# Substitutions in a nanobody against a plant helical protein

The target was a bifunctional inhibitor/plant lipid transfer protein/seed storage helical domain-containing protein from Mesangiospermae.

Target sequence: MEQKKFVALLMVVVVMASSMWKGSKGLSLCNMDEDGLEACKPSVTQPNPVDPSPDCCKALDGADLKCLCSYKNSSELPLLGIDLTLAASLPAKCNLTPPDNC

Starting nanobody, numbered sequentially: AVQLQASGGGFVQPGGSLRLSCAASGFTNGFTFYGWFRQAPGKEREFVSSIITILKGSNYADSVKGRFTISRDNSKNTVYLQMNSLRAEDTATYYCAKFVFLPGGNVKRYWGQGTQVTVSS

Modelled complex:
């Protein structure tokens, strides 16, 4: 019982240290933070996109998909390496319903 | 007010290296990223590299992959572009920019003044 408390405390410390190390918690786009965007990047970049990871799908599930859709014709998202066509198809690959006109 | 100041340009021989710096000041709310762009005489400004955070979320134009590295020092609020294996075709004025994503699909762009890079024998 005390070992489980130590393990839980250790995991909390590791998670907090990882968050401080990354320095990413204050920035988000449509409820996706940098970690979520990074997790989805392999699924939205050419030439060899992969199926979305569980972390990517979890981030998309929490995201504002209508907000993301508002950037569908963006000239700026491709500067991050994002293929807009792959990005538009990504919610369906995670079994999410895309917004209308996306 | 947001201000960006690019520096570190100069003359270098082919195969040489330069490191550009972009000192950023001014606060903005919203998701942001930084980019390096370049413009050679008679050509349109072209994308070179972008960064969201230090060593994460980086992207590069195909023409510079493997030779250029973008990085950020949060303690100095400065973005760097390390340029190695320079070629004559890299000759251009280099600009840094900050992009801020705003509600409704808008992106605000902030540009710094350029710094000249000349690669010649």
């Amino acid at each position: 019982m005390e070992q489980k408390k130590f393990v839980a405390l250790l995991m909390v410390v590791v998670v907090m240290a990882s968050s401080m190390w990354k320095g990413s918690k204050g920035l988000s786009l449509c409820n996706m933070d940098e970690d979520g965007l990074e997790a989805c990047k392999p699924s939205v970049t050419q030439p060899n996109p992969v199926d979305p990871s569980p972390d990517c799908c979890k981030a998309l599930d929490g995201a504002d998909l209508k907000c993301l859709c508002s950037y569908k014709n963006s000239s700026e998202l491709p500067l991050l390496g994002i293929d807009l066509t792959l990005a538009a198809s990504l919610p369906a690959k995670c079994n999410l319903t895309p917004p209308d006109n996306c | 007010a947001v201000q960006l100041q690019a520096s570190g340009g100069g003359f270098v021989q082919p195969g040489g290296s330069l490191r550009l710096s972009c000192a950023a000041s001014g606060f903005t709310n919203g998701f942001t990223f930084y980019g390096w762009f370049r413009q050679a005489p008679g050509k349109e400004r072209e994308f070179v590299s972008s960064i969201i955070t230090i060593l994460k979320g980086s992207n590069y134009a195909d023409s510079v992959k493997g030779r250029f590295t973008i990085s950020r020092d949060n303690s100095k609020n400065t973005v760097y572009l390390q340029m190695n294996s320079l070629r004559a075709e890299d000759t251009a004025t280099y600009y840094c920019a900050k992009f801020v994503f705003l509600p409704g699909g808008n992106v605000k762009r902030y540009w710094g003044q350029g710094t000249q890079v000349t690669v010649s024998s």

All structures and binding changes described here were computed from modelled interfaces rather than measured.

## F31Y/I52F/S58R

In CDR1, F31 lay against target L27, S28, L29 and L37. In CDR2, I52 touched target L80, and S58 made a backbone hydrogen bond to target K41. For F31Y/I52F/S58R, predicted binding was lower. Y31 added target E34, but both CDR2 interactions faded and the binder shifted, suggesting that the larger side chains fitted poorly together.

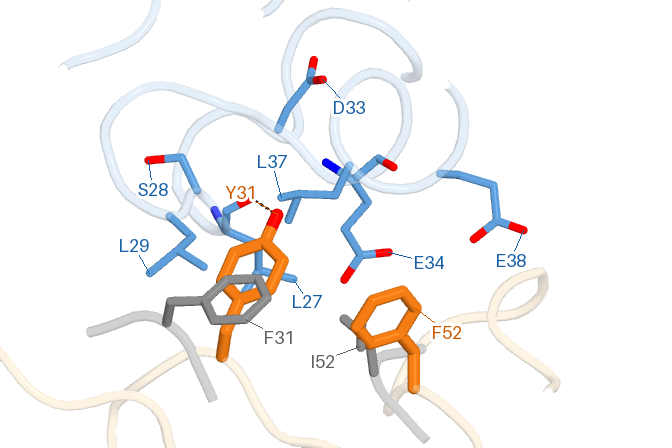
F31Y and I52F near target L27, L29, L37 and E38, with old side chains gray, new ones orange and target residues blue. Throughout, dashed lines are the polar contacts of just the one model drawn; the text goes by what most predictions agree on, which may be fewer bonds.

## F31I/S50F

This variant changed F31, beside the target's L27–L29 loop, and CDR2 residue S50, which hydrogen-bonded to the backbone of target L79. F31I/S50F greatly impaired predicted binding. No reliable complex emerged. Phenylalanine cannot replace serine's hydrogen bond and may have crowded the site.

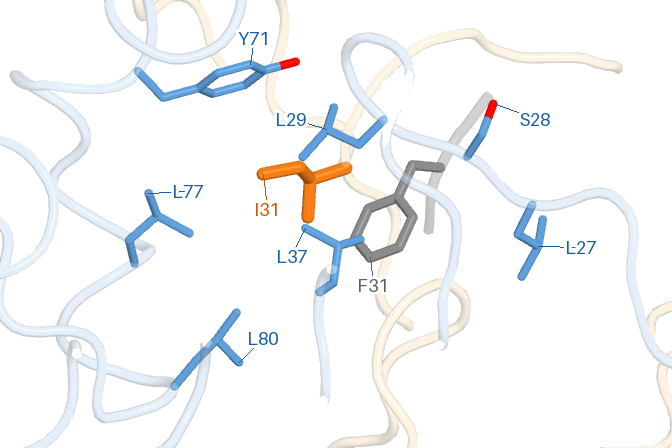
F31I near target L27, S28, L29 and L37.

## F31I/T53S/V107T

Here F31I accompanied substitutions at CDR2 residue T53, against target E34, and CDR3 residue V107, against target Y71 and E76. In terms of predicted binding, F31I/T53S/V107T was neither a gain nor a loss. The three positions gave up target L37, E34 and Y71, respectively. This tolerance of I31 implicated S50F in the preceding loss.

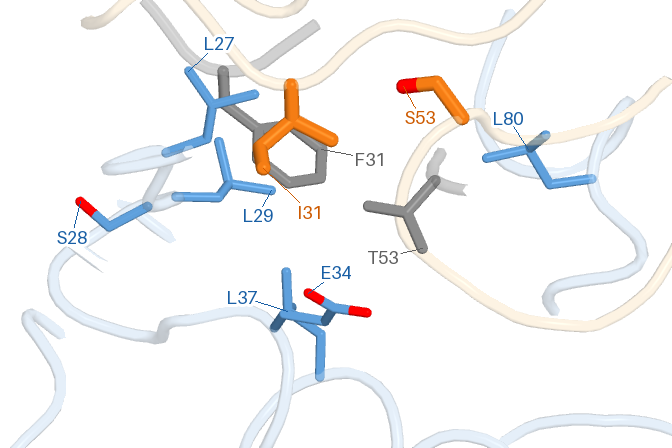
F31I and T53S near target L27, L29, E34 and L37.

## G30W/G104S/R109P

G30 in CDR1 and G104 in CDR3 grazed target L27 and S70, respectively. R109 in CDR3 hydrogen-bonded to target S75 and formed a salt bridge with E76. Our calculations indicated that G30W/G104S/R109P disfavored complex formation. W30 and S104 stayed peripheral, while proline lost both polar interactions. That loss may explain why the binder shifted, loosening its hold on target L79.

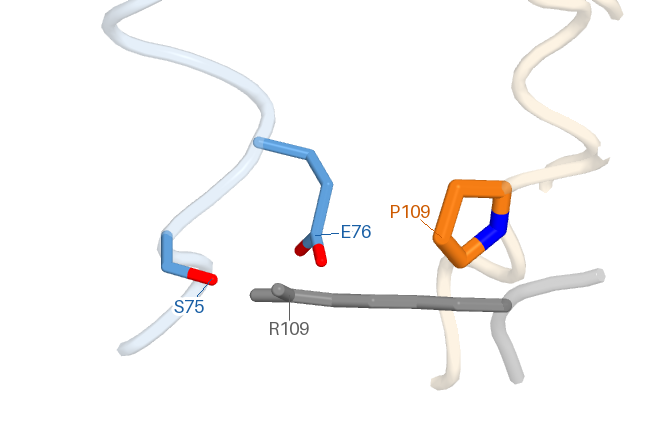
R109P near target S75 and E76.

## G105A/N106V

In CDR3, G105 made a backbone hydrogen bond to target S70, and N106 brushed target Y71. With G105A/N106V in place, predicted binding was about the same as for the parent sequence. A105 rested against both target residues, perhaps offsetting its lost hydrogen bond. The starting sequence remained the parent.

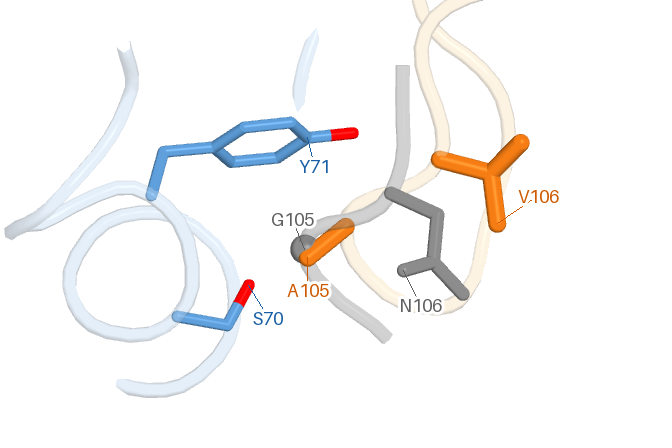
G105A and N106V near target S70 and Y71.

## L55I/P103D

L55 in CDR2 had no persistent target contact, and P103 in CDR3 only skimmed target Y71. For L55I/P103D, predicted binding was higher, and both substitutions were kept. I55 settled against the target helix at E34, L37 and E38, while D103 remained marginal. Isoleucine branches nearer the backbone than leucine and may have fitted this helix better, although neither substitution was tested alone.

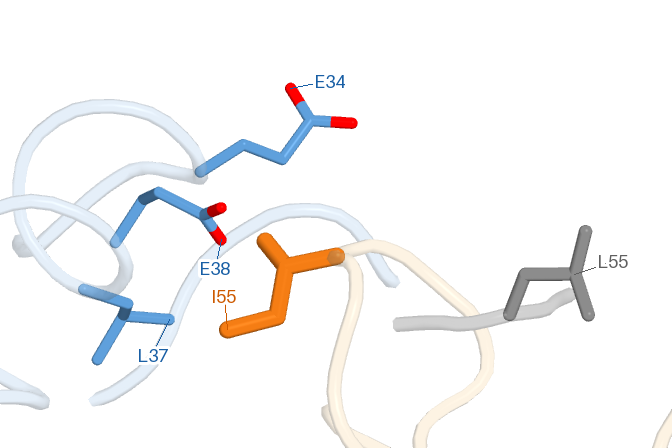
L55I near target E34, L37 and E38, with the old binder laid onto the new pose.

## I54A/G104D/V107I

I54 in CDR2 contacted target G26, L27 and E34. Binder G104 grazed target S70, and V107 met target Y71 and E76. I54A/G104D/V107I merited attention because it improved predicted binding, and it became the parent sequence. A54 retained only E34, D104 stayed peripheral, and I107 kept valine's partners. The binder's unchanged D103 now touched target C67 and formed hydrogen bonds involving backbone atoms with target C30 and Y71, so CDR3 may have seated better.

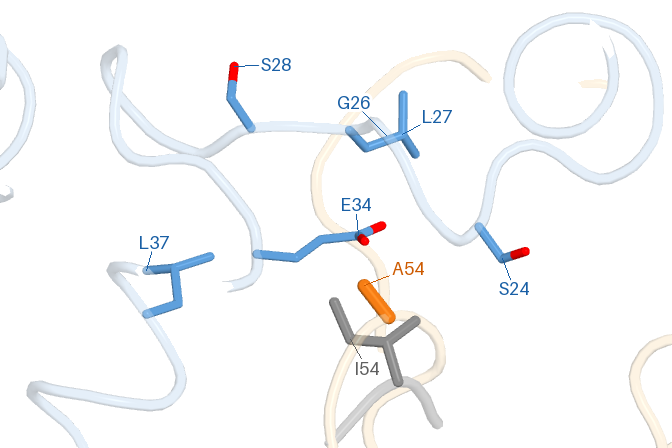
I54A near target G26, L27 and E34.

## F31I/I107T

Binder F31 now touched target L29, L37 and L80, and I107 touched target Y71 and E76. In terms of predicted binding, F31I/I107T was an improvement over the parent sequence and was carried forward. I31 lay along target L27–L29 and L37, while T107 kept only E76. Binder F101 gained target E76 and L80, although CDR3 lost some backbone hydrogen bonds. I31 and T107 had been neutral alongside T53S, so their benefit probably depended on the surrounding sequence.

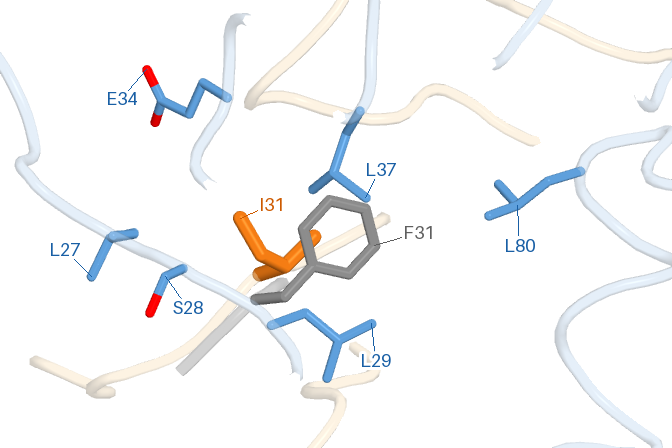
F31I near target L27, S28, L29, L37 and L80.

## G30R/A54S

Binder G30 lay just within reach of target L27, and A54 rested on target E34. Our calculations indicated that G30R/A54S disfavored complex formation. Both positions kept their partners, and hydrogen bonds elsewhere were both gained and lost, so the contacts offered no clear explanation.

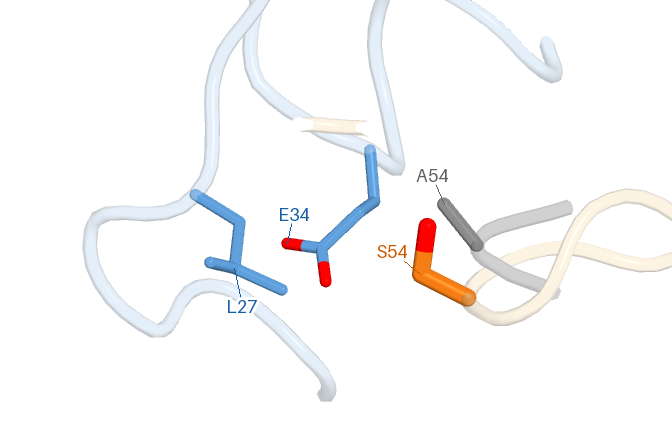
A54S near target L27 and E34.

## I52L/I55D/K56N

In CDR2, I52 touched target L80, I55 met target E34, L37 and E38, and K56 made a backbone hydrogen bond to target K41. With I52L/I55D/K56N in place, predicted binding was weaker than for the parent sequence. L52 and N56 made only glancing contacts, and D55 none that lasted. Adding an acid while removing a lysine probably suited this acidic stretch of helix poorly.

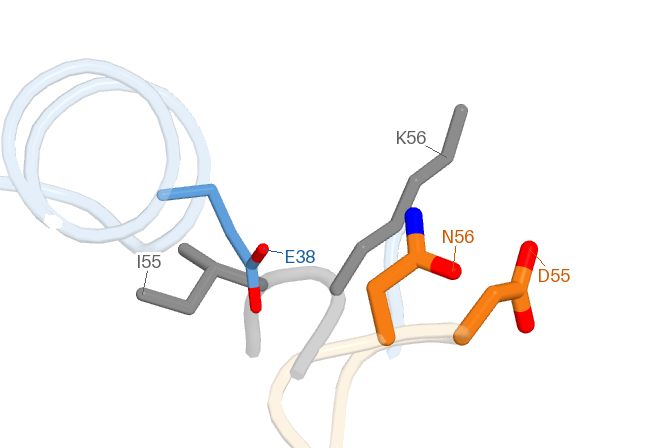
I55D and K56N near target E38, with the old binder laid onto the new pose.

## K56D/G57L/R109Q

Binder K56 hydrogen-bonded to target K41, which neighboring G57 brushed, and binder R109 paired with target E76. For K56D/G57L/R109Q, predicted binding was lower. L57 leaned on K41, but D56 disengaged, and Q109 offered a hydrogen bond in place of the salt bridge. Losing positive charge against an acidic surface was a plausible cause.

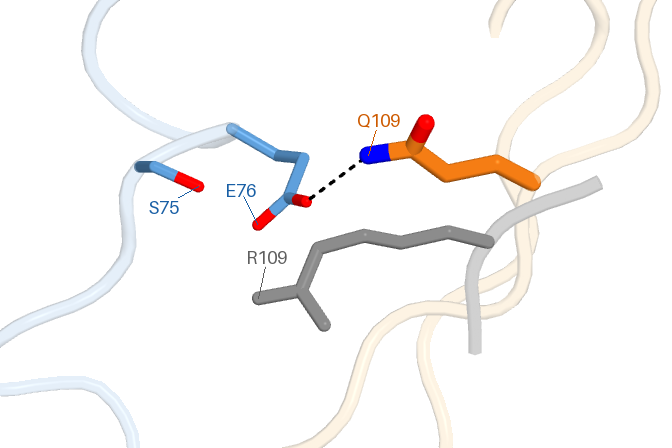
R109Q near target S75 and E76.

## S50W/G105E/T107R

Binder S50 hydrogen-bonded to target L79, G105 skimmed target S70 and Y71, and T107 touched target E76. S50W/G105E/T107R severely impaired predicted binding. The binder could not be placed reliably. All three residues grew, but the resemblance to the S50F variant suggested that position 50 lacked room for an aromatic ring.

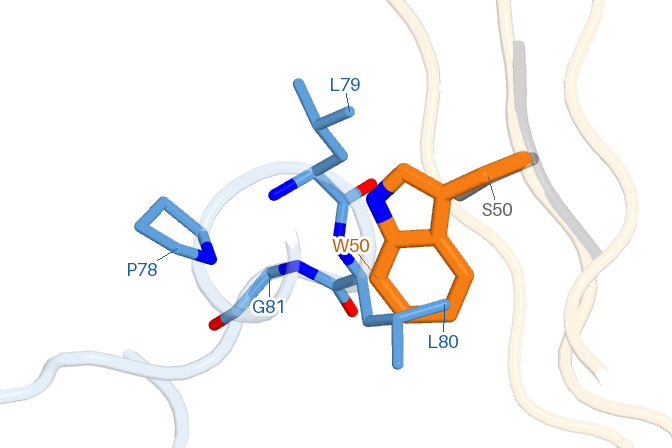
S50W near target P78, L79, L80 and G81, with the variant laid onto the earlier design's pose.

## D103G/G105R/T107P

In CDR3, D103 engaged target C30 and C67, G105 bordered target S70 and Y71, and T107 met target E76. In terms of predicted binding, D103G/G105R/T107P was a large step backward. G103 exchanged aspartate's contacts for a backbone hydrogen bond to Y71, R105 stayed marginal, and P107 retained E76. Binder I31 and F101 both lost target L29, possibly because moving a glycine and adding a proline reshaped CDR3.

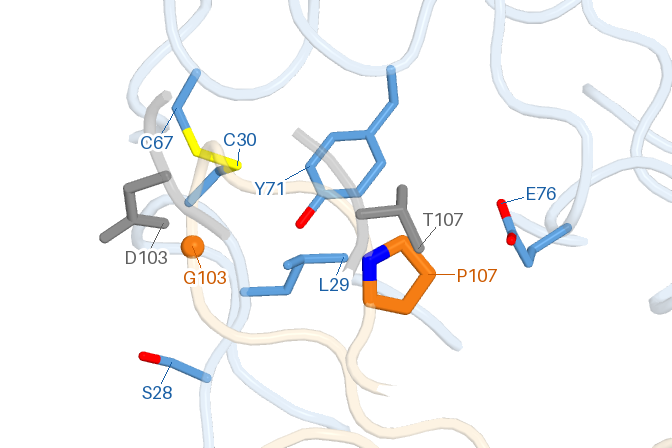
D103G and T107P near target C30, C67, Y71 and E76.

## I55T/F101H/N106M

Binder I55 lay against the target helix, F101 in CDR3 sat among target L29, Y71, E76, L77 and L80, and N106 made a backbone hydrogen bond to Y71. Our calculations indicated that I55T/F101H/N106M strongly disfavored complex formation. No dependable structure resulted. The more polar threonine and histidine probably served poorly where nonpolar side chains had packed.

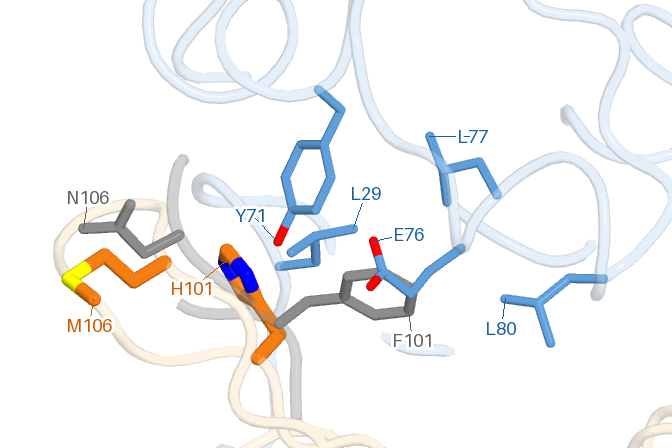
F101H and N106M near target L29, Y71, L77 and L80.

## K56G/F101L

This variant changed binder K56, beside target K41, and F101, within its largely hydrophobic site. With K56G/F101L in place, predicted binding was weaker than for the parent sequence. G56 lost contact, and L101 kept target L29, Y71 and L77 but no longer reached E76 or L80. Leucine may have underfilled the site, though the flexible glycine could also have contributed.

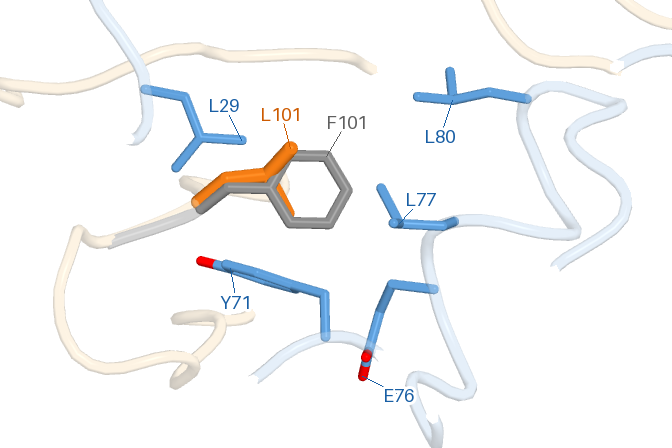
F101L near target L29, Y71, E76, L77 and L80.

## F33N/A54F

F33 in CDR1 covered target E76, L79 and L80, while binder A54 touched target E34. For F33N/A54F, predicted binding was much lower. F54 added target L27, but N33 retained only L80. A short polar amide probably could not replace the ring's broad nonpolar face.

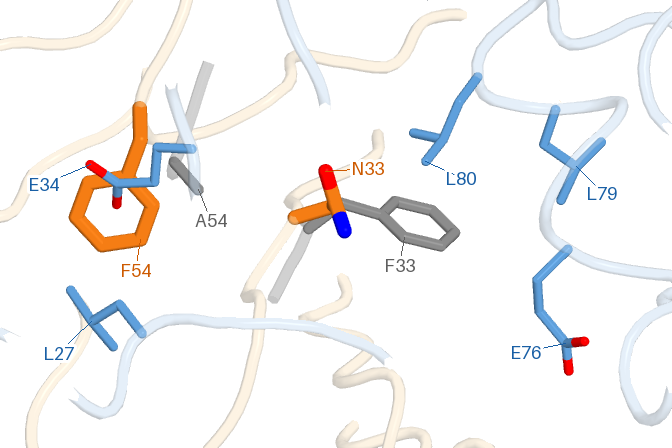
F33N and A54F near target L27, E34, E76, L79 and L80.

## F33E/D104S

Binder F33, against target E76, L79 and L80, was next replaced together with D104, which grazed target S70. F33E/D104S was instructive because it greatly impaired predicted binding. S104 remained peripheral, and E33 kept only L80. The shared pattern with F33N pointed to lost ring packing, perhaps compounded by repulsion from target E76.

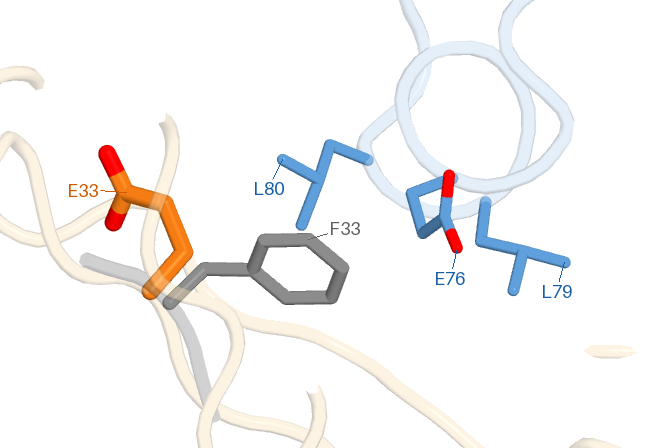
F33E near target E76, L79 and L80.

## F31I/I54A/L55I/P103D/G104D/V107T

The best design carried these six substitutions. Its interface was modelled with confidence, and its predicted binding was far better than that of the starting nanobody.

Final sequence: AVQLQASGGGFVQPGGSLRLSCAASGFTNGITFYGWFRQAPGKEREFVSSIITAIKGSNYADSVKGRFTISRDNSKNTVYLQMNSLRAEDTATYYCAKFVFLDDGNTKRYWGQGTQVTVSS

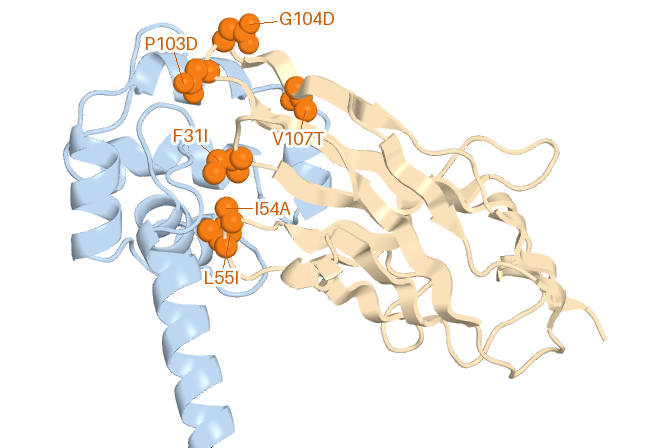
The final complex, with the target pale blue, the binder pale orange and side chains that differ from the start as orange spheres.

## What the predictions favored

The predictions favored a hydrophobic center: binder F33 and F101 against the target's E76–L80 helix, F101 also reaching target L29 and Y71, and framework F37 and F47 beside target L79. A small S50 and a polar N59 supplied hydrogen bonds to that leucine's backbone.

Around this center, they favored isoleucines at binder positions 31, 52 and 55, lysine at 56, aspartate at 103 near target C30, and arginine at 109 opposite target E76. Variants with bulky rings at 50, polar replacements at 33, 55 or 101, or proline at 107 or 109 were disfavored. Because substitutions were always made in combination, these individual preferences remained inferences.